# Reshaping a minibinder against hydroxyacylglutathione hydrolase

A phenylalanine on a β-strand, surrounded by isoleucines and other nonpolar side chains, marks this site on hydroxyacylglutathione hydrolase from Thomasclavelia ramosa. More polar loops border the patch. The starting design, a 93-residue minibinder, covers it mainly with its first and third helices.

Target sequence: MIEIGDYCFEVIEIPGHTYGSIAFLDIQKKLLIVGDTVQLGPIYMFGEHRNLDLYIHSLEKLNTYQNQIETILPSHNRYPLTKEYIGHCLSDARLLKAHKLLGVKHQFLPCREYRGKKISFYY

Starting binder sequence: GRRRTEREREREEEEEMRRLMRMASFLAVLQRLLTPETEEALEEIEKELNEIIEEFPDEEDRRRFRALSRYMKKVKRRYYRRSREEEEEEEEQ

This is the structural model for those sequences.
């Protein structure tokens, strides 16, 4: 537990985007500070240090907290986000695992760009 | 208690947002430290992380975030160890 001001945060391990990705959850204020794991994107999911299976598992873990989350503060892009963005990331990550995303080849990076309705991936 | 003025409420909300954004910044920099980088890049990222930690006004909070960063670096080393072990097992098969 990390107490800062009126907040009391639990540290939650959510590997996948990186192997050490974490989030801070205050269940009283229903606030999740989530790093880059949940965001508008592009969420980087290419390269050896990203792990899509762990990422999906971590999003499923975050969904078990859904009654304790109202507001999400990502580290990049638009904030705040609503808790539905956990589901948006999870849904598109599952499509990525199933090879069903229709991304376009990125001009410079060794990846494809998927621009979804709610979030985007580089994969 | 005493009713707050509009300015006092706005200042309190700004201070709260600054605390939350500091935590988000900590996570942003911590994750870069946990990615594959050169030693020189990792030194600069760690310097940036320490600068964010020092922005927390309470020494106990600073100690907590330092301990958390040390723990997460240990997590990264365990991942590297496990990956090598998996590669060695595949080569032996």
């Amino acid at each position: 537990m990390i107490e800062i001001g009126d907040y009391c945060f639990e540290v939650i391990e959510i590997p996948g985007h990186t192997y050490g990705s974490i989030a801070f959850l205050d269940i009283q204020k229903k606030l999740l500070i989530v790093g880059d794991t949940v965001q508008l994107g592009p969420i980087y999911m290419f390269g050896e240090h990203r792990n899509l299976d762990l990422y999906i598992h971590s999003l499923e873990k975050l969904n078990t907290y859904q009654n304790q989350i109202e507001t999400i503060l990502p580290s990049h892009n638009r904030y705040p986000l609503t808790k539905e963005y956990i589901g948006h990331c999870l849904s598109d990550a599952r499509l990525l695992k199933a090879h069903k995303l229709l991304g376009v080849k990125h001009q410079f990076l060794p990846c494809r760009e998927y621009r979804g309705k709610k979030i985007s991936f580089y994969y | 208690g005493r009713r707050r003025t509009e300015r006092e409420r706005e200042r309190e909300e700004e201070e709260e947002m600054r605390r939350l954004m500091r935590m988000a910044s900590f996570l942003a920099v911590l994750q870069r430290l946990l990615t594959p980088e050169t030693e020189e890049a990792l030194e600069e990222i760690e310097k940036e992380l320490n600068e964010i930690i020092e922005e927390f006004p309470d020494e106990e909070d600073r100690r907590r975030f330092r301990a958390l960063s040390r723990y997460m670096k240990k997590v990264k080393r365990r991942y590297y160890r496990r990956s090598r072990e998996e590669e060695e097992e595949e080569e032996e098969q």

Every structure and outcome here is a computed prediction, with no experiment behind it. Each variant is built on the best design so far, the incumbent, and is compared with it. Changes are always in the binder, while the target's residues, such as that phenylalanine, target F24, are identified as the target's.

1. Introduced together, M21E and Q31L are a large setback for predicted binding. In the incumbent's first helix, M21 rests against target L73 and Y79, and Q31 meets target D36. The variant cannot be placed reliably on the target. A charge beside nonpolar residues or a leucine beside an aspartate could be a mismatch, but the two effects cannot be separated.

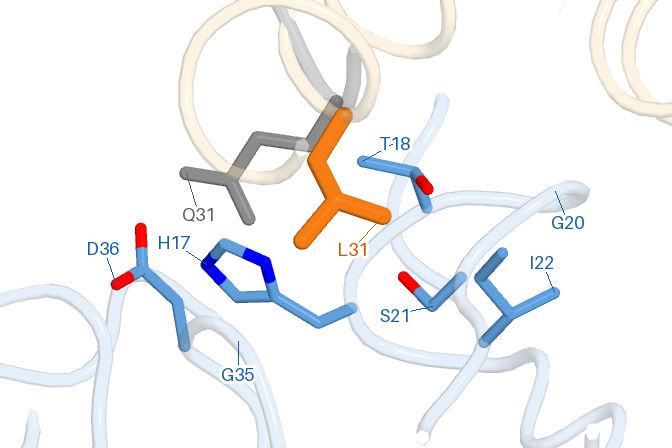
Q31L is laid onto the earlier design's pose near target H17, G35 and D36, with the old side chain gray, the new one orange and the target's residues blue. These views use one predicted model apiece and draw its polar contacts as dashes; the text goes by what most predictions agree on, which may be fewer bonds.

2. With M72W in place, the target is predicted to be engaged far worse than by the incumbent. M72, in the third helix, lies against target G20 and I22. Tryptophan keeps both contacts and adds a hydrogen bond to the backbone of target G20, so the contacts do not explain the loss. The rigid ring may fit less comfortably than flexible methionine.

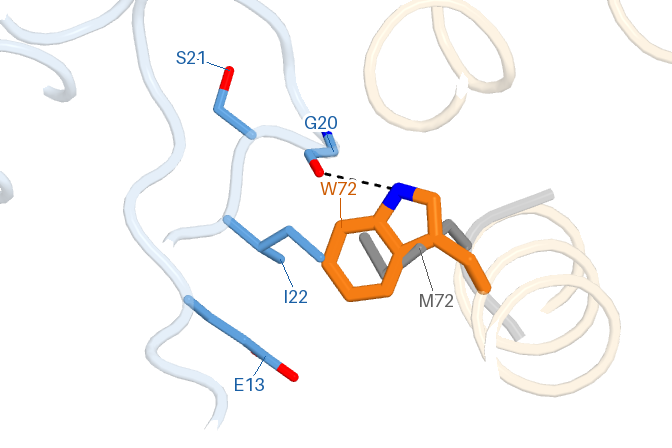
M72W is shown with target E13, G20, S21 and I22.

3. The R64H variant is predicted to bind the target better, and it becomes the incumbent. Arginine at this third-helix position only grazes target I2 and E3, whereas histidine settles against I2. Binder L34 also gains a contact with target T18. A compact ring plausibly suits the isoleucine better than a long, charged side chain does.

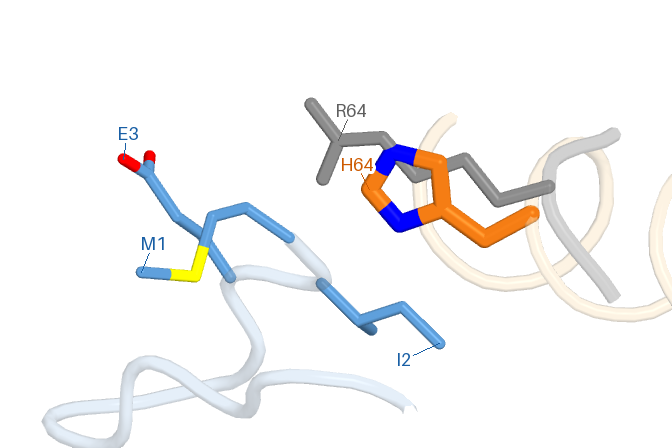
R64H is shown with target M1, I2 and E3.

4. Introduced into this binder, F26Y is a large setback for computed binding. F26, in the first helix, touches target F24, and with tyrosine there no dependable complex emerges. The only addition is a hydroxyl, which may be costly to bury in nonpolar surroundings without a hydrogen-bond partner.

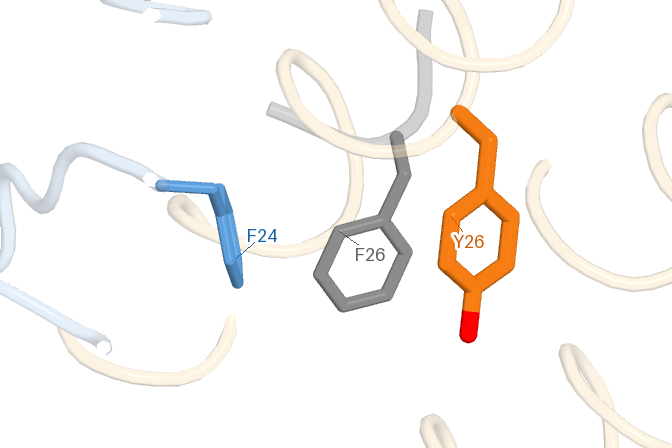
F26Y is shown beside target F24.

5. With F26W in place, modelled engagement is far worse than the incumbent's. Tryptophan fails to hold the contact with target F24, and binder L34 loses target T18. Together with the tyrosine result, this suggests that being aromatic is not enough here, and that the size and shape of the side chain matter.

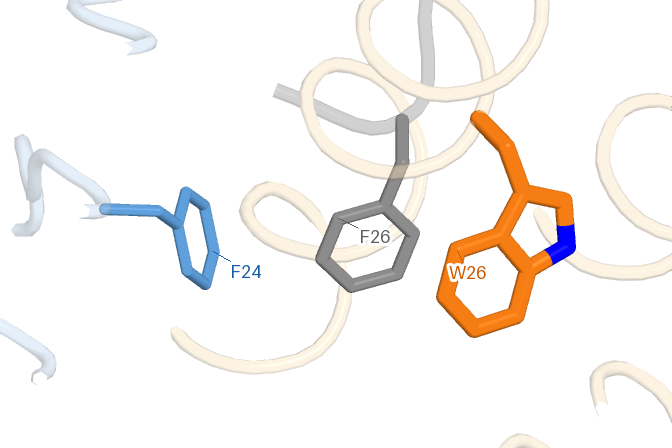
F26W is shown beside target F24.

6. The variant with E16Q, M21I, F26V and Y79K is predicted to bind far worse. In the incumbent, E16 hydrogen-bonds to target Y7, M21 touches target L73 and Y79, F26 meets target F24, and the binder's own Y79 lies against target Y19. The variant's position is uncertain. Removing two aromatic contacts may contribute, but no single change can be blamed.

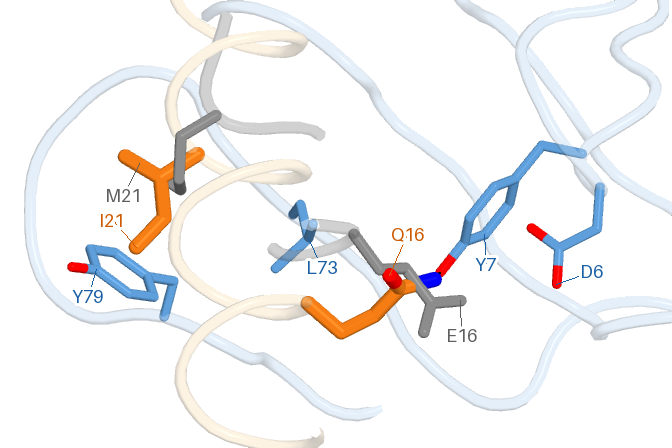
M21I and E16Q are shown with target D6, Y7, L73 and Y79.

7. Made together, E16N and A24I improve predicted binding, and both are carried forward. In the first helix, N16 stays against target Y7 but hydrogen-bonds to target D6 instead. I24 keeps alanine's contact with target L73 and its backbone hydrogen bond to target S75, and now also presses against that serine. The larger side chain may fill spare room, though either change could supply the gain. Binder M21 loses its contacts with target L73 and Y79, so these appear dispensable in this design.

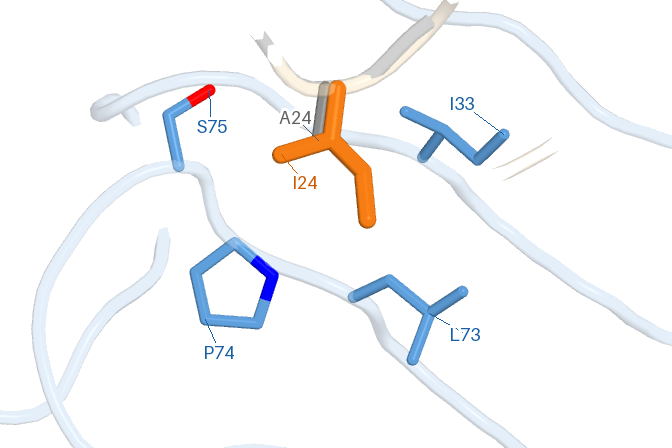
A24I is shown with target I33, L73, P74 and S75.

8. With L27Y, Q31R, L34F and F56K in place, the target is expected to be engaged far worse. The incumbent's L27 nestles among target I22, F24, I33 and G35, while Q31 hydrogen-bonds to target D36, L34 lies along target T18 to G20, and F56 touches target I4. No reliable arrangement is found for the variant. Three bulkier side chains on one helix face may crowd the interface, and lysine is an unlikely partner for isoleucine.

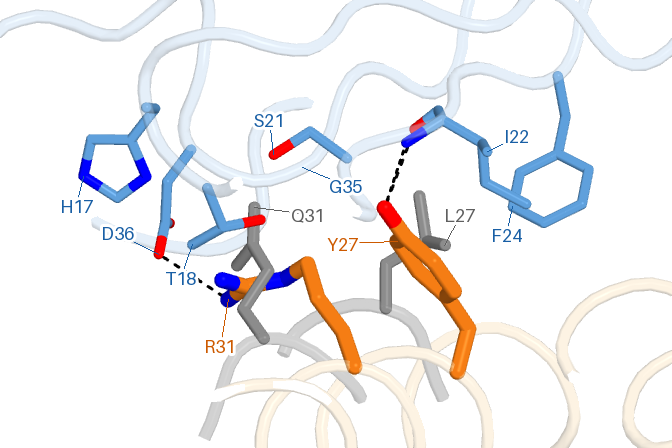
L27Y and Q31R are shown with target I22, F24, G35 and D36.

9. The F26L, L27M, L30F and L34M variant is computed to bind far worse. M27 keeps leucine's neighbours, but L26 lets go of target F24 and F30 lets go of target I22. M34 retains target T18 and G20 while losing target Y19, and binder L20 trades target F9 for L73. All four replacements are nonpolar, which suggests that this face needs a matching shape as well as hydrophobicity.

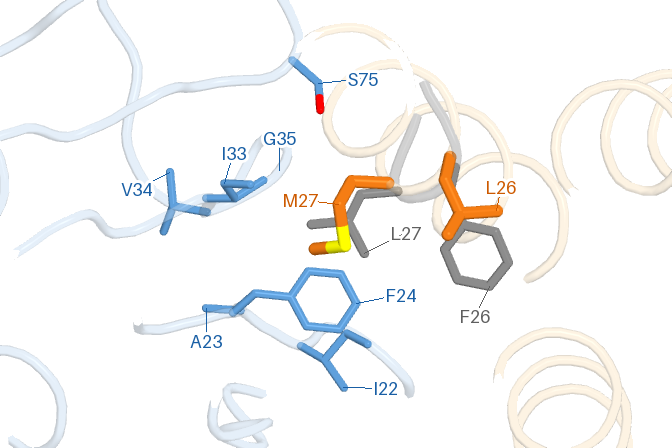
L27M and F26L are shown with target I22, F24, I33 and G35.

10. Introduced together, M23N and L68R are a large setback for predicted binding. M23 sits against target F9, F24 and I33, and L68 reaches target I22 and F24 from the third helix. The variant has no trustworthy placement. An amide and a charge would both face the nonpolar centre of the site, probably giving up water with little in return.

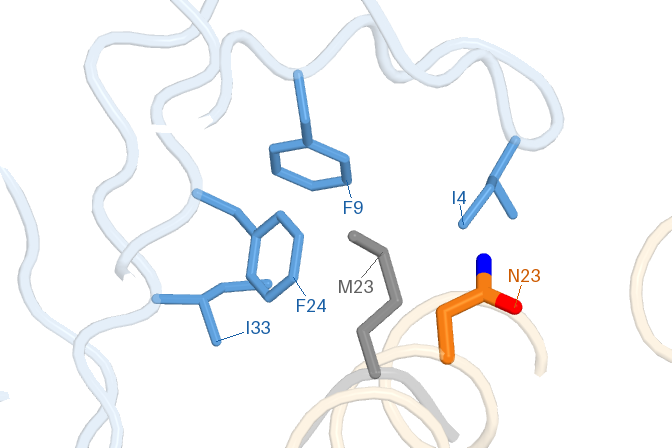
M23N is shown with target I4, F9, F24 and I33.

11. With I24D and L30T in place, predicted engagement falls far below the incumbent's. I24 contacts target L73 and S75, and L30 covers target I22, but where their replacements lie is unresolved. Both are more polar, so weaker nonpolar packing is a reasonable inference, perhaps with a cost for burying the aspartate.

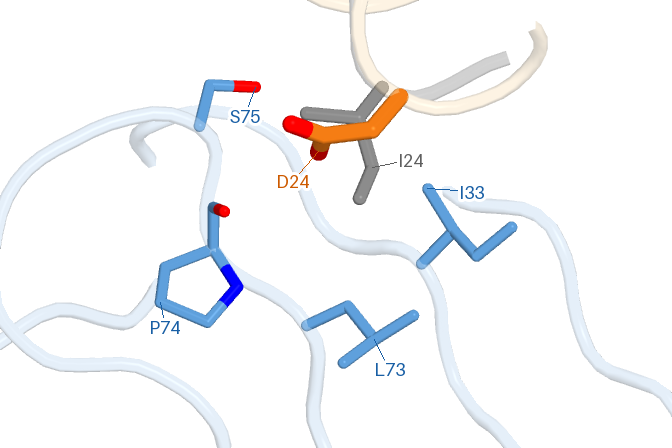
I24D is shown with target I33, L73, P74 and S75.

12. The E92D variant is predicted to bind about as well, and the incumbent stays. Position 92 lies at the far end of the third helix, where neither acid makes lasting contact with the target. The hydrogen bond from binder N16 to target D6 disappears without evident cost, hinting that it contributes little.

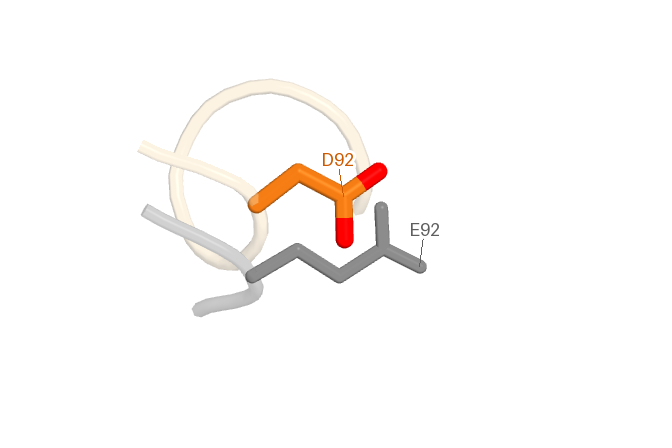
E92D is shown with no target residue close enough to be drawn.

13. In combination, L27K, Q31E, D61E and Y79I are a large setback for modelled binding. Beforehand, L27 occupies the nonpolar centre, Q31 bonds to target D36, D61 touches target I4, and binder Y79 meets target Y19 and H49 while bonding to the backbone of target E48. The new contacts cannot be established. Burying lysine at position 27 is a plausible problem, though it is not tested alone.

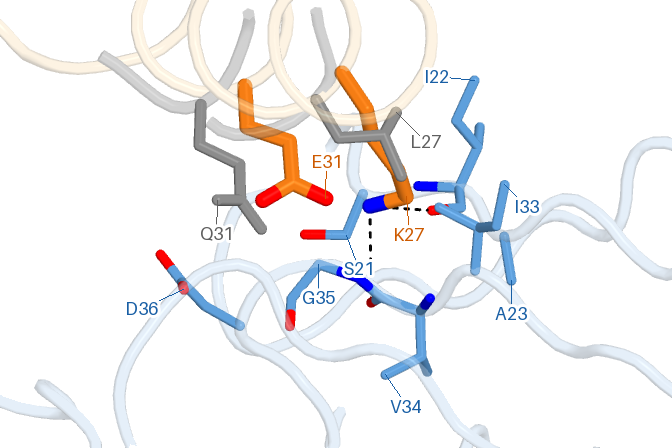
L27K and Q31E are shown with target I22, I33, G35 and D36.

14. With L34K, D61E, L68F and Y79N in place, the target is predicted to be engaged far worse. Binder L34 and Y79 both touch target Y19 in the incumbent, D61 meets target I4, and L68 lies on target I22 and F24. The variant finds no convincing fit. It may lose cover around target Y19, crowd the centre with the new ring, or both.

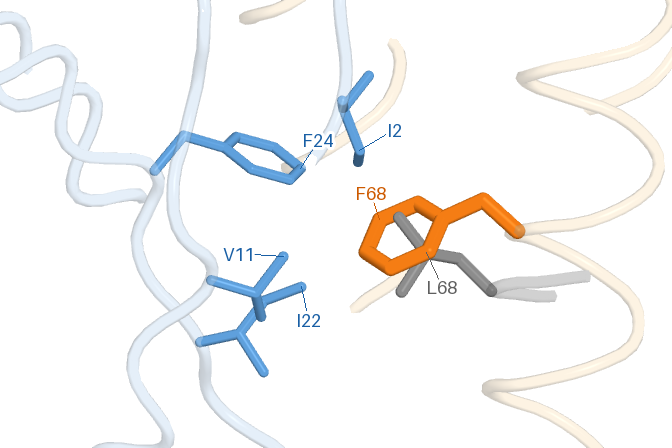
L68F is shown with target I2, V11, I22 and F24.

15. The N16Q, F65V, V75I and K76F variant is expected to bind far worse. Q16 keeps the hydrogen bond to target D6 but leaves target Y7. Where F65 contacts target I2 and F24, valine only brushes target I4, and positions 75 and 76 both lose target Y19. Binder H64 and L68 gain contacts with target E3 and I2, respectively, but binder L20, M23 and I24 each lose an interaction. The disturbance thus appears to involve both helices.

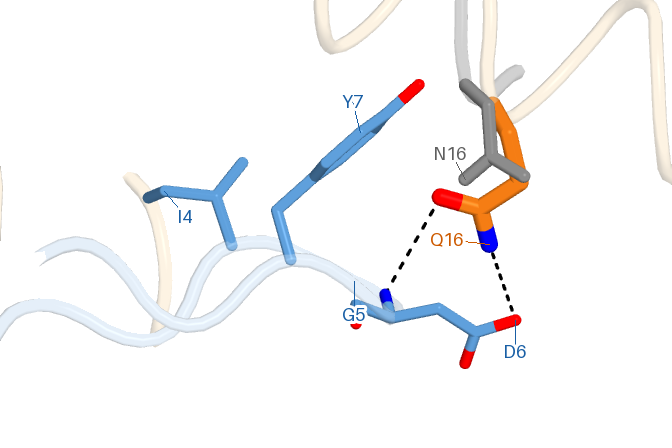
N16Q is shown with target I4, G5, D6 and Y7.

16. Introduced together, F65S and Y71F are a large setback for computed binding. F65 rests on target I2 and F24, and Y71 hydrogen-bonds to target E13. The variant cannot be positioned with confidence. Serine removes a ring from the nonpolar patch and phenylalanine removes a hydroxyl from the polar border, so either loss could matter.

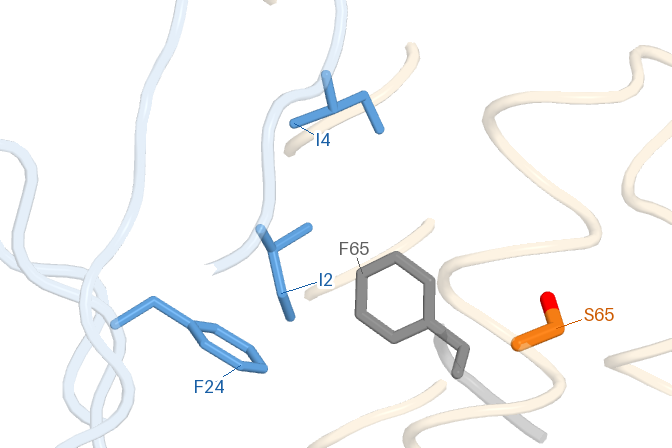
F65S is laid onto the earlier design's pose beside target I2, I4 and F24.

17. With R19H, L27M, L30I and D61L in place, modelled engagement is far worse than the incumbent's. R19 lies along target I4 and G5, D61 also touches target I4, and L27 and L30 share target I22. No dependable complex is available to explain the result. L27M also appears in variant 9, but it has company both times, so its own effect remains unknown.

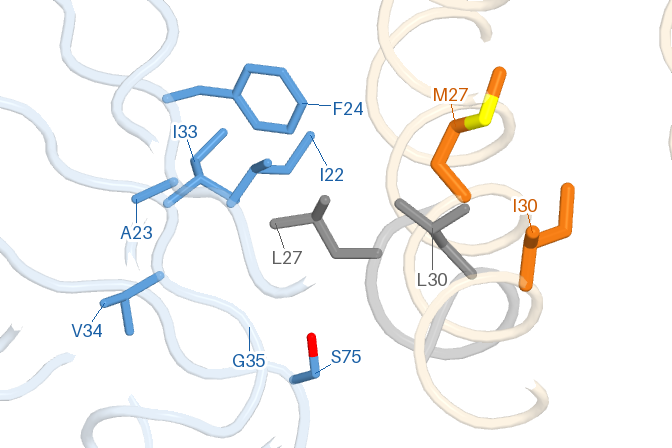
L27M and L30I are shown with target I22, F24, I33 and G35.

18. The Q31D, T35A, H64F and R82A variant is predicted to bind better, and all four changes are kept. D31 exchanges glutamine's hydrogen bonds with target D36 for one with target H17, although its negative charge remains close to that of D36. In the binder's loop, A35 keeps threonine's contacts with target T18 and H49. F64 stays on target I2, and position 82 has no lasting contact before or after. Binder F65 shifts from target I2 to I4, which binder F56 releases, while binder M72 gains target E13 and binder Y79 gains target P15. The new hydrogen bond or the more hydrophobic ring may help, but the credit belongs to the set.

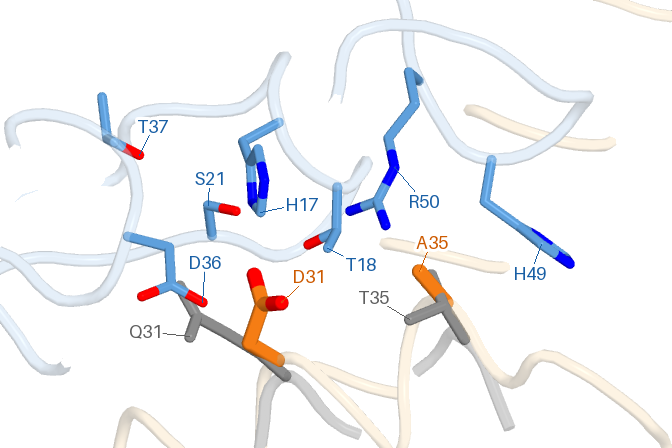
Q31D and T35A are shown with target H17, T18, D36 and H49.

19. Introduced into this binder, K76E is a neutral change for predicted binding and is not kept. K76, in the third helix, touches target Y19. Glutamate also reaches target T18 and hydrogen-bonds to target H49 and the backbone of target Y19 and G20. Binder A28 and L34 gain backbone hydrogen bonds, but binder P36, Y71 and Y79 lose their links to target H49, E13 and P15, respectively. These losses, along with the cost of stripping water from a carboxylate, may cancel the gains.

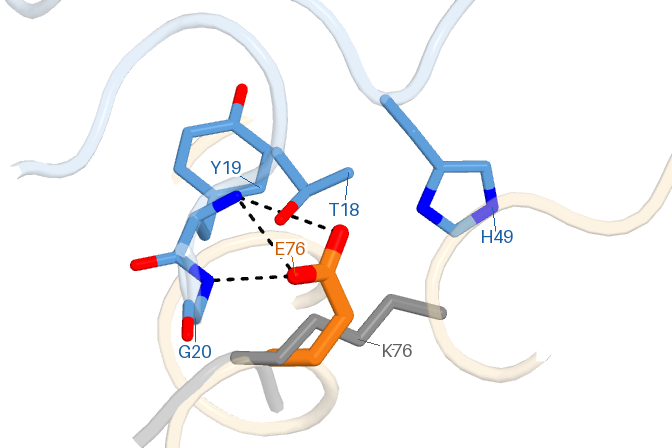
K76E is shown with target T18, Y19, G20 and H49.

The best design is variant 18, which differs from the start by E16N, A24I, Q31D, T35A, R64F (by way of histidine) and R82A. It is predicted to bind far better than the starting design, and its interface is modelled with confidence.

Final binder sequence: GRRRTEREREREEEENMRRLMRMISFLAVLDRLLAPETEEALEEIEKELNEIIEEFPDEEDRRFFRALSRYMKKVKRRYYRASREEEEEEEEQ

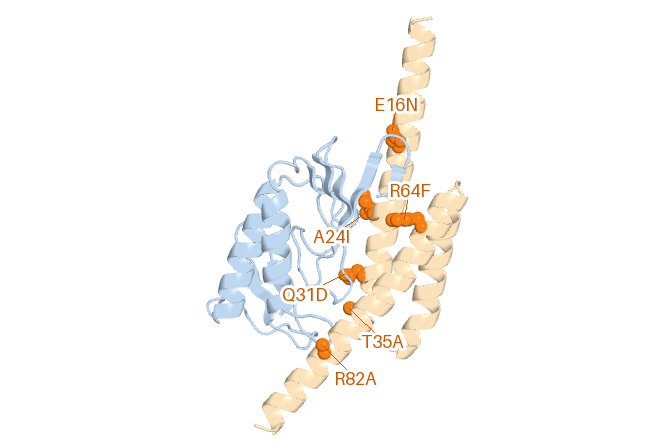
The whole final complex is shown with the target pale blue, the binder pale orange and the side chains that differ from the start as orange spheres.

The predictions favor a closely fitted nonpolar face over target F24 and its neighbours I4, F9, I22 and I33. The binder supplies it with L20, M23, F26, L27 and L30 on the first helix and F65 and L68 on the third. Single changes support phenylalanine over larger aromatics at binder position 26, methionine over tryptophan at 72, and histidine over arginine at 64, facing target I2. Phenylalanine at 64 and isoleucine at 24, facing target L73 and S75, are favored as parts of combinations.

Around the border, the favored design pairs binder N16 with target D6, binder D31 with target H17, and binder Y71 with target E13. Binder L34 and Y79 add nonpolar and aromatic cover to the loop bearing target T18 and Y19. Extra hydrogen bonds alone do not ensure better predicted binding. The predictions argue against putting charged or polar side chains into the central face, enlarging residues that already fit there, or shrinking its rings, although much of that evidence comes from changes made in groups.